# Nanobody variants against a YgjP-like metallopeptidase

The target is a YgjP-like metallopeptidase domain-containing protein from Pseudoalteromonas, possibly a single domain of it. The site spans helices, neighbouring loops and a few strand residues.

Target: MEFNYQLKLSKRRKTVAIKVHPSGVSVYAPQNICKTWLNDWVKSKQKWVLKKQNSVNEAPSDTLWSSKKIMVFGHKYDLVYGASKSEIDHDNHLVYLTSDWREHQATAILEVKQLFTEGLSEYLHFTLPKYKSLMQSDYKLLKVRFYKRRWGSLSSNGTLAFNCALLGTPKWVINYVIVHELAHYHVMAHNTAFWSIVSHFDQNYIDAKKYLNGYGRILKDW

Starting nanobody: QVQLVETGGGLVQPGGSLRLSCTASGFTVEESLMNWVRQAPGKGLEWLSLIFPGQGFTSYADSVKGRFTISRDNAKNTLYLQMNSLQPDDTAVYFCARMRPIFGRRGGNDFDHWGQGTQVTVSS

In silico complex, binder last:
Amino acid sequence: MEFNYQLKLSKRRKTVAIKVHPSGVSVYAPQNICKTWLNDWVKSKQKWVLKKQNSVNEAPSDTLWSSKKIMVFGHKYDLVYGASKSEIDHDNHLVYLTSDWREHQATAILEVKQLFTEGLSEYLHFTLPKYKSLMQSDYKLLKVRFYKRRWGSLSSNGTLAFNCALLGTPKWVINYVIVHELAHYHVMAHNTAFWSIVSHFDQNYIDAKKYLNGYGRILKDW
Amino acid sequence: QVQLVETGGGLVQPGGSLRLSCTASGFTVEESLMNWVRQAPGKGLEWLSLIFPGQGFTSYADSVKGRFTISRDNAKNTLYLQMNSLQPDDTAVYFCARMRPIFGRRGGNDFDHWGQGTQVTVSS
């Protein structure tokens, strides 16, 4: 068994379930459950549990260079230096850079910013039209680039901007930033009206804000 | 020319009810983000409620949730605020207000047009 779990038995349950939390894994079952069957059933879910646990427990790296890893869509990818071209391989969770990381950190950071700009722009072109329509919002120009102190903005002249570093966060976090910035079409101030709009279109916004607060420490290395 | 005219204020005893109306001209209420706000004596503006354009989802400040209901009648181009279980601290001038889209704004206020206000007084 490659993971630990809490077993929670209940006289009222008729079914079994596995819930994966940041704090651990819980298995719920009827009190009269056959223990041999339950053990086999839990083992049969092991691959799924480990994958889900990695998704839930992956934390942002404190620095790009010390971990040899980088976050992409909320998952740790391995950095591979000295490649013939820079690219992101989502299937194998790899980020290829042409730079030698020990001697050319500033160049490697620029390569990462360019890859993240391209990747986030692609995600936004696919995703923004849905939110624009649902929220009855608009913008005139999309910009994606690195910002030291913010995740996004919508200006009065219609420029919608996103921090390229957002590609490192899970899609649900990126989607929160989309909802947040498009809500500024309707309400500029971060007042109760603003947050009522955000919460209607993204029920997870509190968790997304918390994730971004922890993730923001990586921006110091960029 | 954009105009908003509030009516329906008055004197009411604690626990009572009032319905405020806001008739709009020069624009379509259904296509706008419409709000109710109030200003109690000596206090700043307090946002109370909104109704979203089109599909019309509604939201409320915690101070009025469960007691106040925003609605609109698109045929009459009119916004409503139904106020129930009124208490003395609901005493204020009540305004309807339109939030305009960000593009074309001149200045920092989210509301671009206001009614004249209607006084609501809750006292025994």

Every structure and binding outcome here is computed, and none is measured. Numbering is sequential along each chain, not an antibody scheme. Target residues are marked as such, and all others are the nanobody's. The reference is the best design so far.

## 1. F57T/I102E/D110I

F57 in CDR2 touches target I197, H200 and F201. In CDR3, I102 meets target L154, S156, Y185 and M188, while D110 hydrogen-bonds to the backbone of target M188 and A189. Upon mutation, the complex is predicted to form far less readily. No reliable pose emerges; lost aromatic packing, a partly buried charge or lost hydrogen bonds could be responsible.

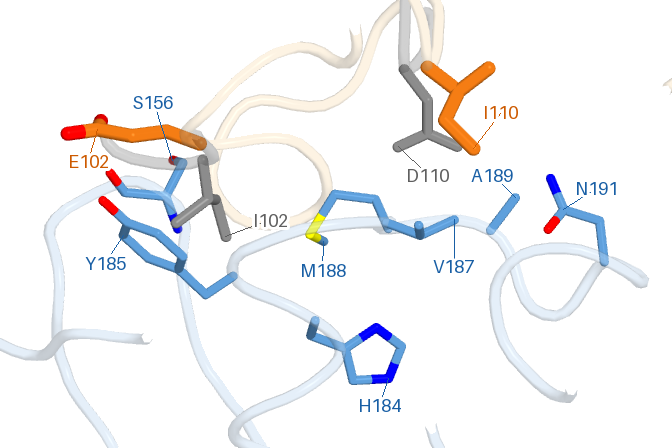
I102E/D110I overlaid on the reference pose, with old side chains gray, new ones orange and target residues, including Y185 and M188, blue. These views use one predicted model apiece and draw its polar contacts as dashes; some don't hold up in repeat predictions, and the text doesn't count them.

## 2. F52L/F57P/I102L/D110Y

The same positions change along with CDR2's F52, which lies against target M135, H186, I197 and F201. With these mutations, predicted binding would be severely compromised. L52 loses target M135 and I197, and P57 also loses the latter. L102 and Y110 stay engaged, suggesting that thinner CDR2 packing is the cost.

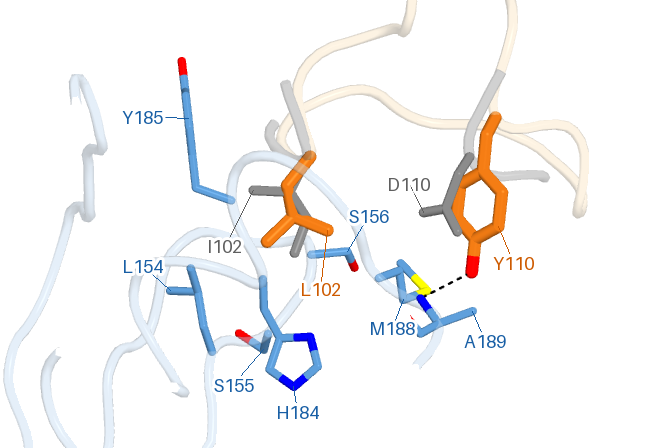
I102L/D110Y beside target L154, Y185, M188 and A189.

## 3. E30R/S59R/I102L

E30 in CDR1 has no steady partner, S59 in CDR2 grazes target S196, and I102 shares a backbone hydrogen bond with target Y185. This variant is predicted to bind more tightly and becomes the reference.

R59 hydrogen-bonds to target S196 and S199, L102 keeps the backbone bond, and R30 stays free. P53 gains a backbone hydrogen bond to target Q136, while F57 leaves target I197. Arginine's reach to the helix serines plausibly helps, although no mutation is isolated.

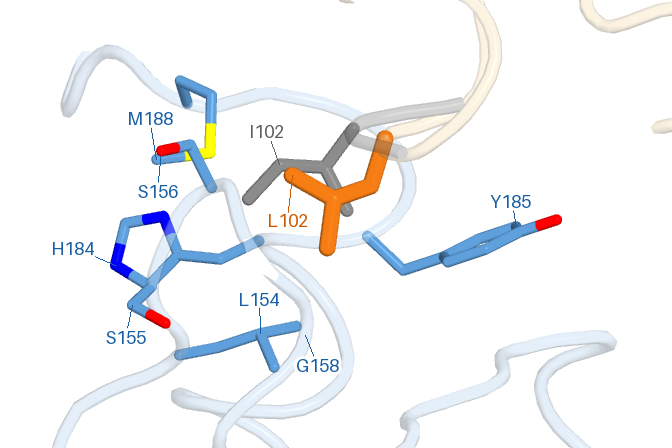
I102L beside target L154, S156 and Y185.

## 4. F52S/F57D/P101Q/L102W

Both phenylalanines touch target F201, while P101 and L102 rest on target Y185. In silico, affinity declines sharply. The model cannot place the nanobody with confidence. Small polar residues probably suit the hydrophobic helix face poorly, and tryptophan may crowd CDR3.

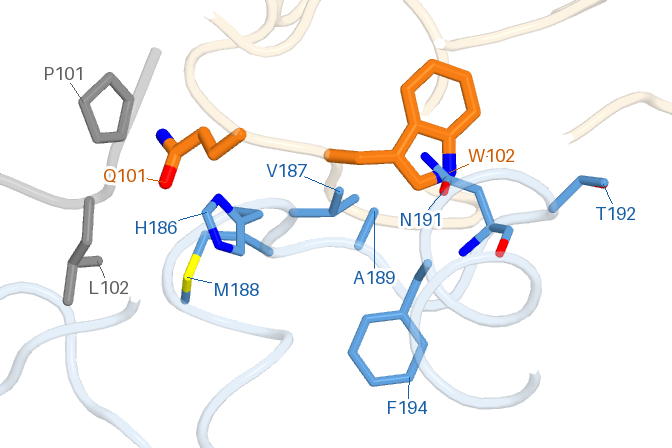
L102W/P101Q overlaid on the reference pose, with target H186, V187 and M188.

## 5. F57I/R59S/R100P/D110G

F57 contacts target H200 and F201, and R59 bonds to target S196 and S199. R100 brushes target Y185 and H186, while D110 has no steady contact in this reference. The mutated complex is expected to form much less readily.

I57 keeps its partners, but S59 bonds only to target S196, and F52 loses target M135 and Q136. A loosened CDR2 is a possible cause.

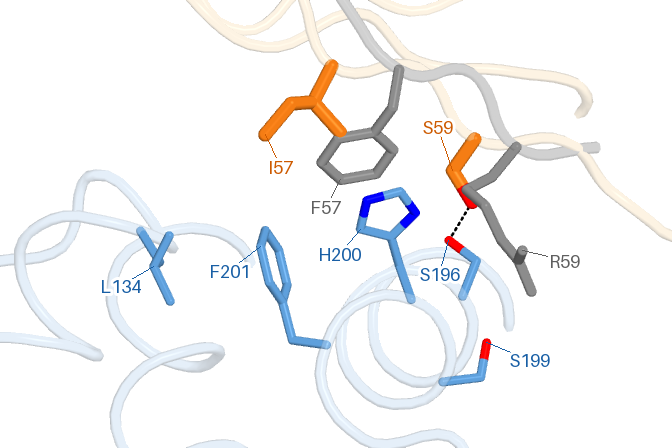
F57I/R59S beside target S196, S199, H200 and F201.

## 6. M99F/L102I/F103G/R106E

In CDR3, M99 touches target V187, L102 lies on target Y185, and R106 is free. F103 spreads across target D138, Y139, K140, G158 and Y185. If these mutations were made, modelled binding would suffer badly. There is no dependable pose. Removing the F103 ring is the leading suspect, since the starting design accommodates I102.

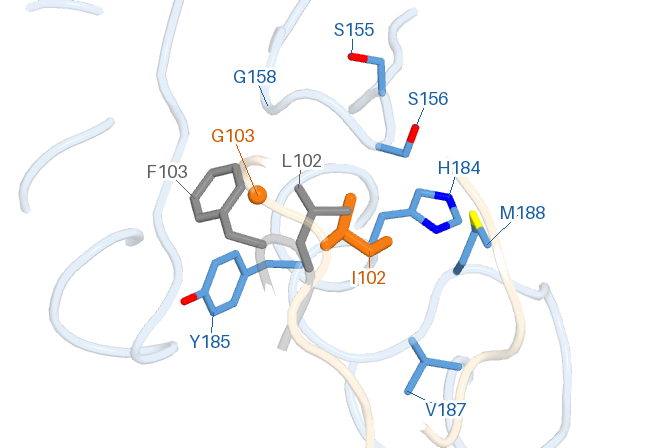
L102I/F103G near target S156, G158 and Y185.

## 7. P101M

P101 sits against target Y185. Taken alone, P101M is predicted to bind far less tightly than the reference. Methionine finds no steady partner. D110 gains a hydrogen bond to target N191, but the backbone bonds from L102 to target Y185 and from P53 to target Q136 disappear. Proline's rigid ring probably shapes CDR3 for backbone pairing.

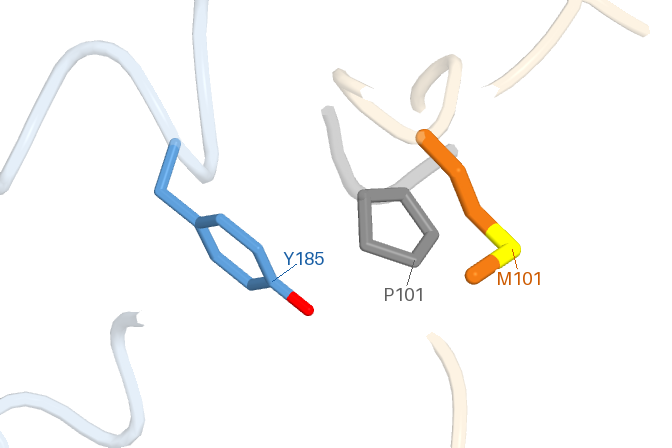
P101M with target Y185.

## 8. F57L/P101N/F103L/R106F

F57 meets target H200 and F201, P101 and F103 share target Y185, and R106 lacks a partner. Computed affinity falls steeply. Without a trustworthy pose the cause is uncertain, though replacing the proline and two aromatic rings could cost both loop shape and packing.

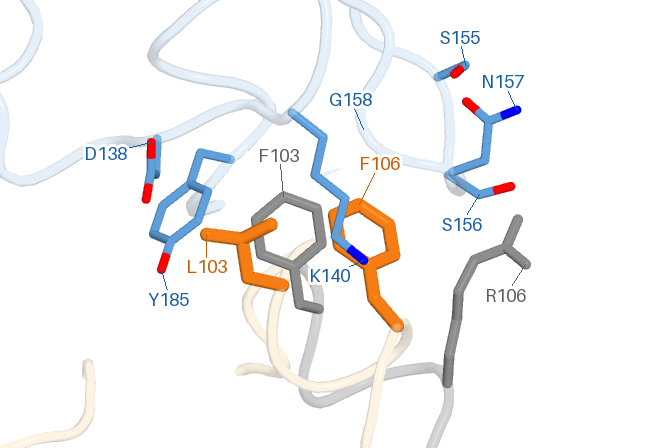
F103L/R106F with target D138, K140 and Y185.

## 9. F52L/P53A/R100G/F103R

F52 covers the target helices, P53 bonds to target Q136, R100 skims target Y185 and H186, and F103 lies along the target's D138–K140 loop. Upon mutation, the modelled complex forms far less readily. Its geometry is unresolved. Alanine and glycine may loosen the loops, and arginine may be unwelcome near target K140.

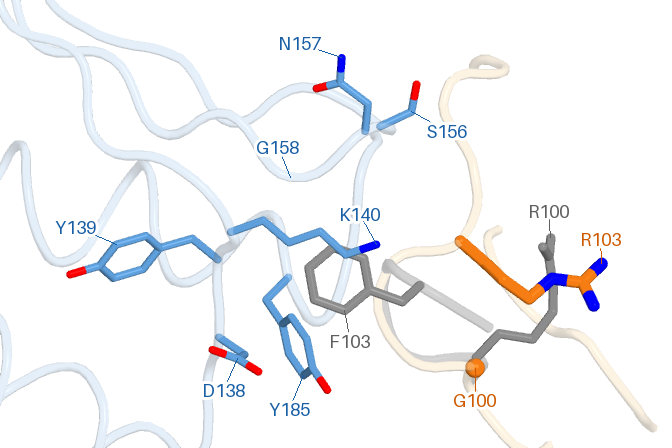
F103R/R100G overlaid on the reference pose, with target D138, K140 and Y185.

## 10. F52L

F52 spans target M135, Q136, H186, I197 and F201. With leucine here, predicted binding would be greatly compromised. L52 retains only target I197 and F201. Despite new contacts elsewhere, P53 loses its bond to target Q136 and P101 leaves target Y185. Hydrophobicity alone seems insufficient: the broad ring probably bridges parts of the site that leucine cannot.

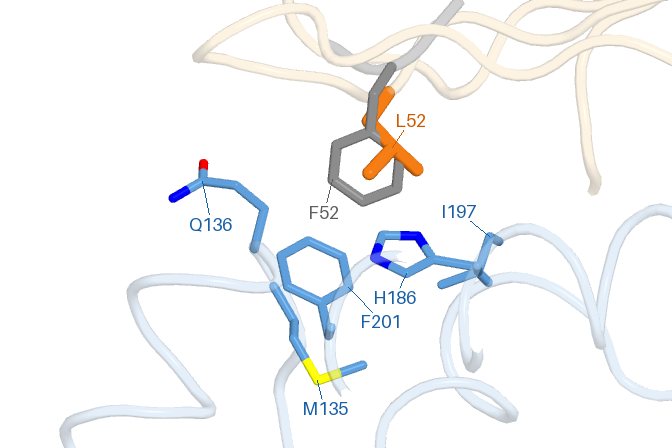
F52L among target M135, Q136, H186, I197 and F201.

## 11. L33I/R59N/L102V/R105G

L33 in CDR1 touches target H186, whose backbone accepts a hydrogen bond from R105. R59 engages target S196 and S199, and L102 meets target L154, S156 and Y185. This variant is expected to bind much less tightly.

I33 keeps its contact, but N59 misses target S199 and G105 disengages. V102 touches only target Y185, without the backbone bond. The shorter side chains probably lack the necessary reach.

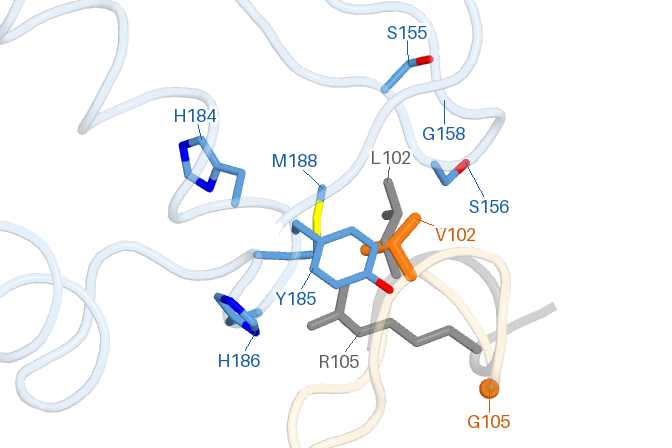
L102V/R105G near target S156, Y185 and H186.

## 12. L102Y

L102 nestles among target L154, S156 and Y185. In silico, affinity declines, though less drastically than in the preceding variant. Y102 trades those partners and the backbone bond for target M188. Tyrosine is probably too bulky for the space leucine fills.

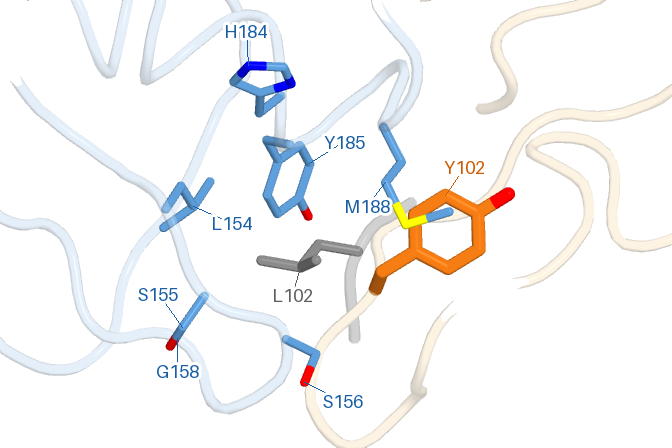
L102Y with target L154, Y185 and M188.

## 13. G54R

G54 in CDR2 only grazes target Q136. Upon G54R, the complex is predicted to form more readily, and this variant becomes the reference.

R54 itself still makes only glancing contact. However, Q55 now rests on target Q136 and hydrogen-bonds to the backbone of target L134, while R59 reaches target H200. The benefit looks indirect, perhaps because replacing a flexible glycine settles the loop.

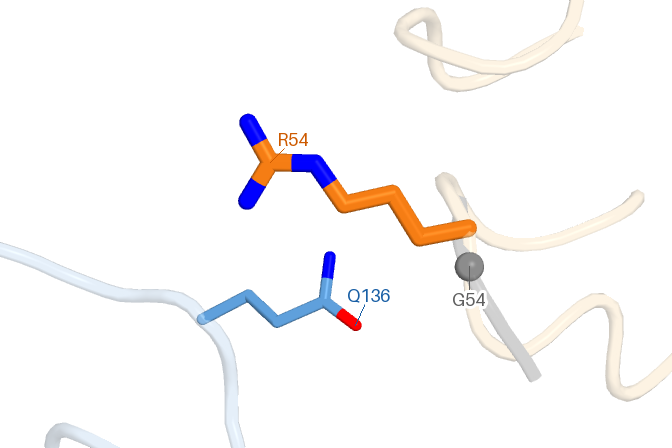
G54R beside target Q136.

## 14. R59K/M99N/R100P/G104E

R59 contacts target S196, S199 and H200, M99 touches target V187, R100 brushes target H186, and G104 is free. This variant is predicted to bind more tightly, and all its mutations are kept.

K59 stays against target S196 and H200 without the hydrogen bonds. N99 and P100 make marginal contact, E104 has no steady partner, and L102 loses a contact with target M188. R105, however, gains hydrogen bonds to the backbone of target H184 and Y185 and leans on target M188. CDR3 may be better organised, but R100P also occurs in the unfavourable variant 5 and cannot be credited alone.

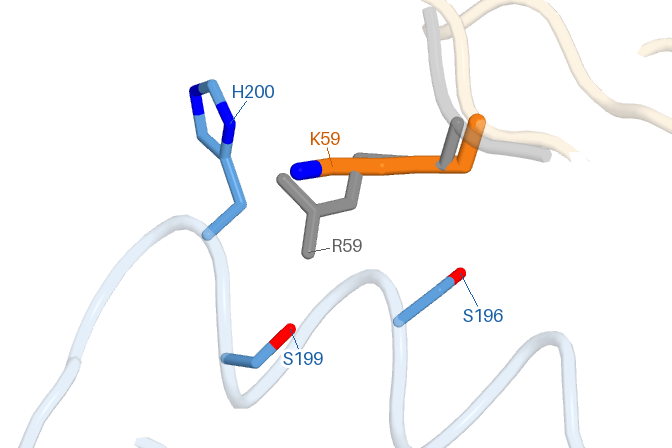
R59K beside target S196, S199 and H200.

## The final design and what the target wants

Variant 14 is the best overall, carrying E30R/G54R/S59K/M99N/R100P/I102L/G104E. Its interface is confidently modelled, and its predicted binding is far better than the starting design's.

Final nanobody: QVQLVETGGGLVQPGGSLRLSCTASGFTVRESLMNWVRQAPGKGLEWLSLIFPRQGFTKYADSVKGRFTISRDNAKNTLYLQMNSLQPDDTAVYFCARNPPLFERRGGNDFDHWGQGTQVTVSS

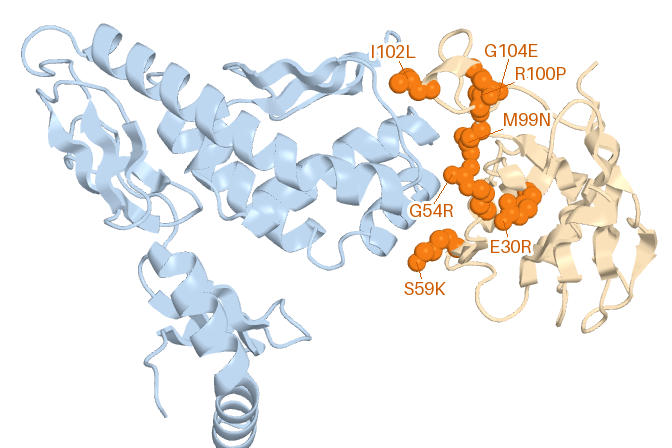
The final complex, with the target pale blue, the nanobody pale orange and side chains that differ from the start as orange spheres.

On the target's helices, the predictions favor phenylalanine at 52, supported by L33 and the hydrophobic W47, L50 and F57. Nearby, they favor arginine over glycine at 54, allowing Q55 to engage target L134 and Q136, and probably a long basic residue at 59.

Around target Y185, they favor proline at 101, a medium aliphatic residue such as leucine at 102, phenylalanine at 103 and arginine at 105 to bond with the target backbone. The evidence for 57, 59, 103 and 105 is less direct, because these change only in combination.

The changes to avoid are shrinking the interface aromatics, replacing P101, and putting a residue at 102 that breaks its backbone pairing with target Y185.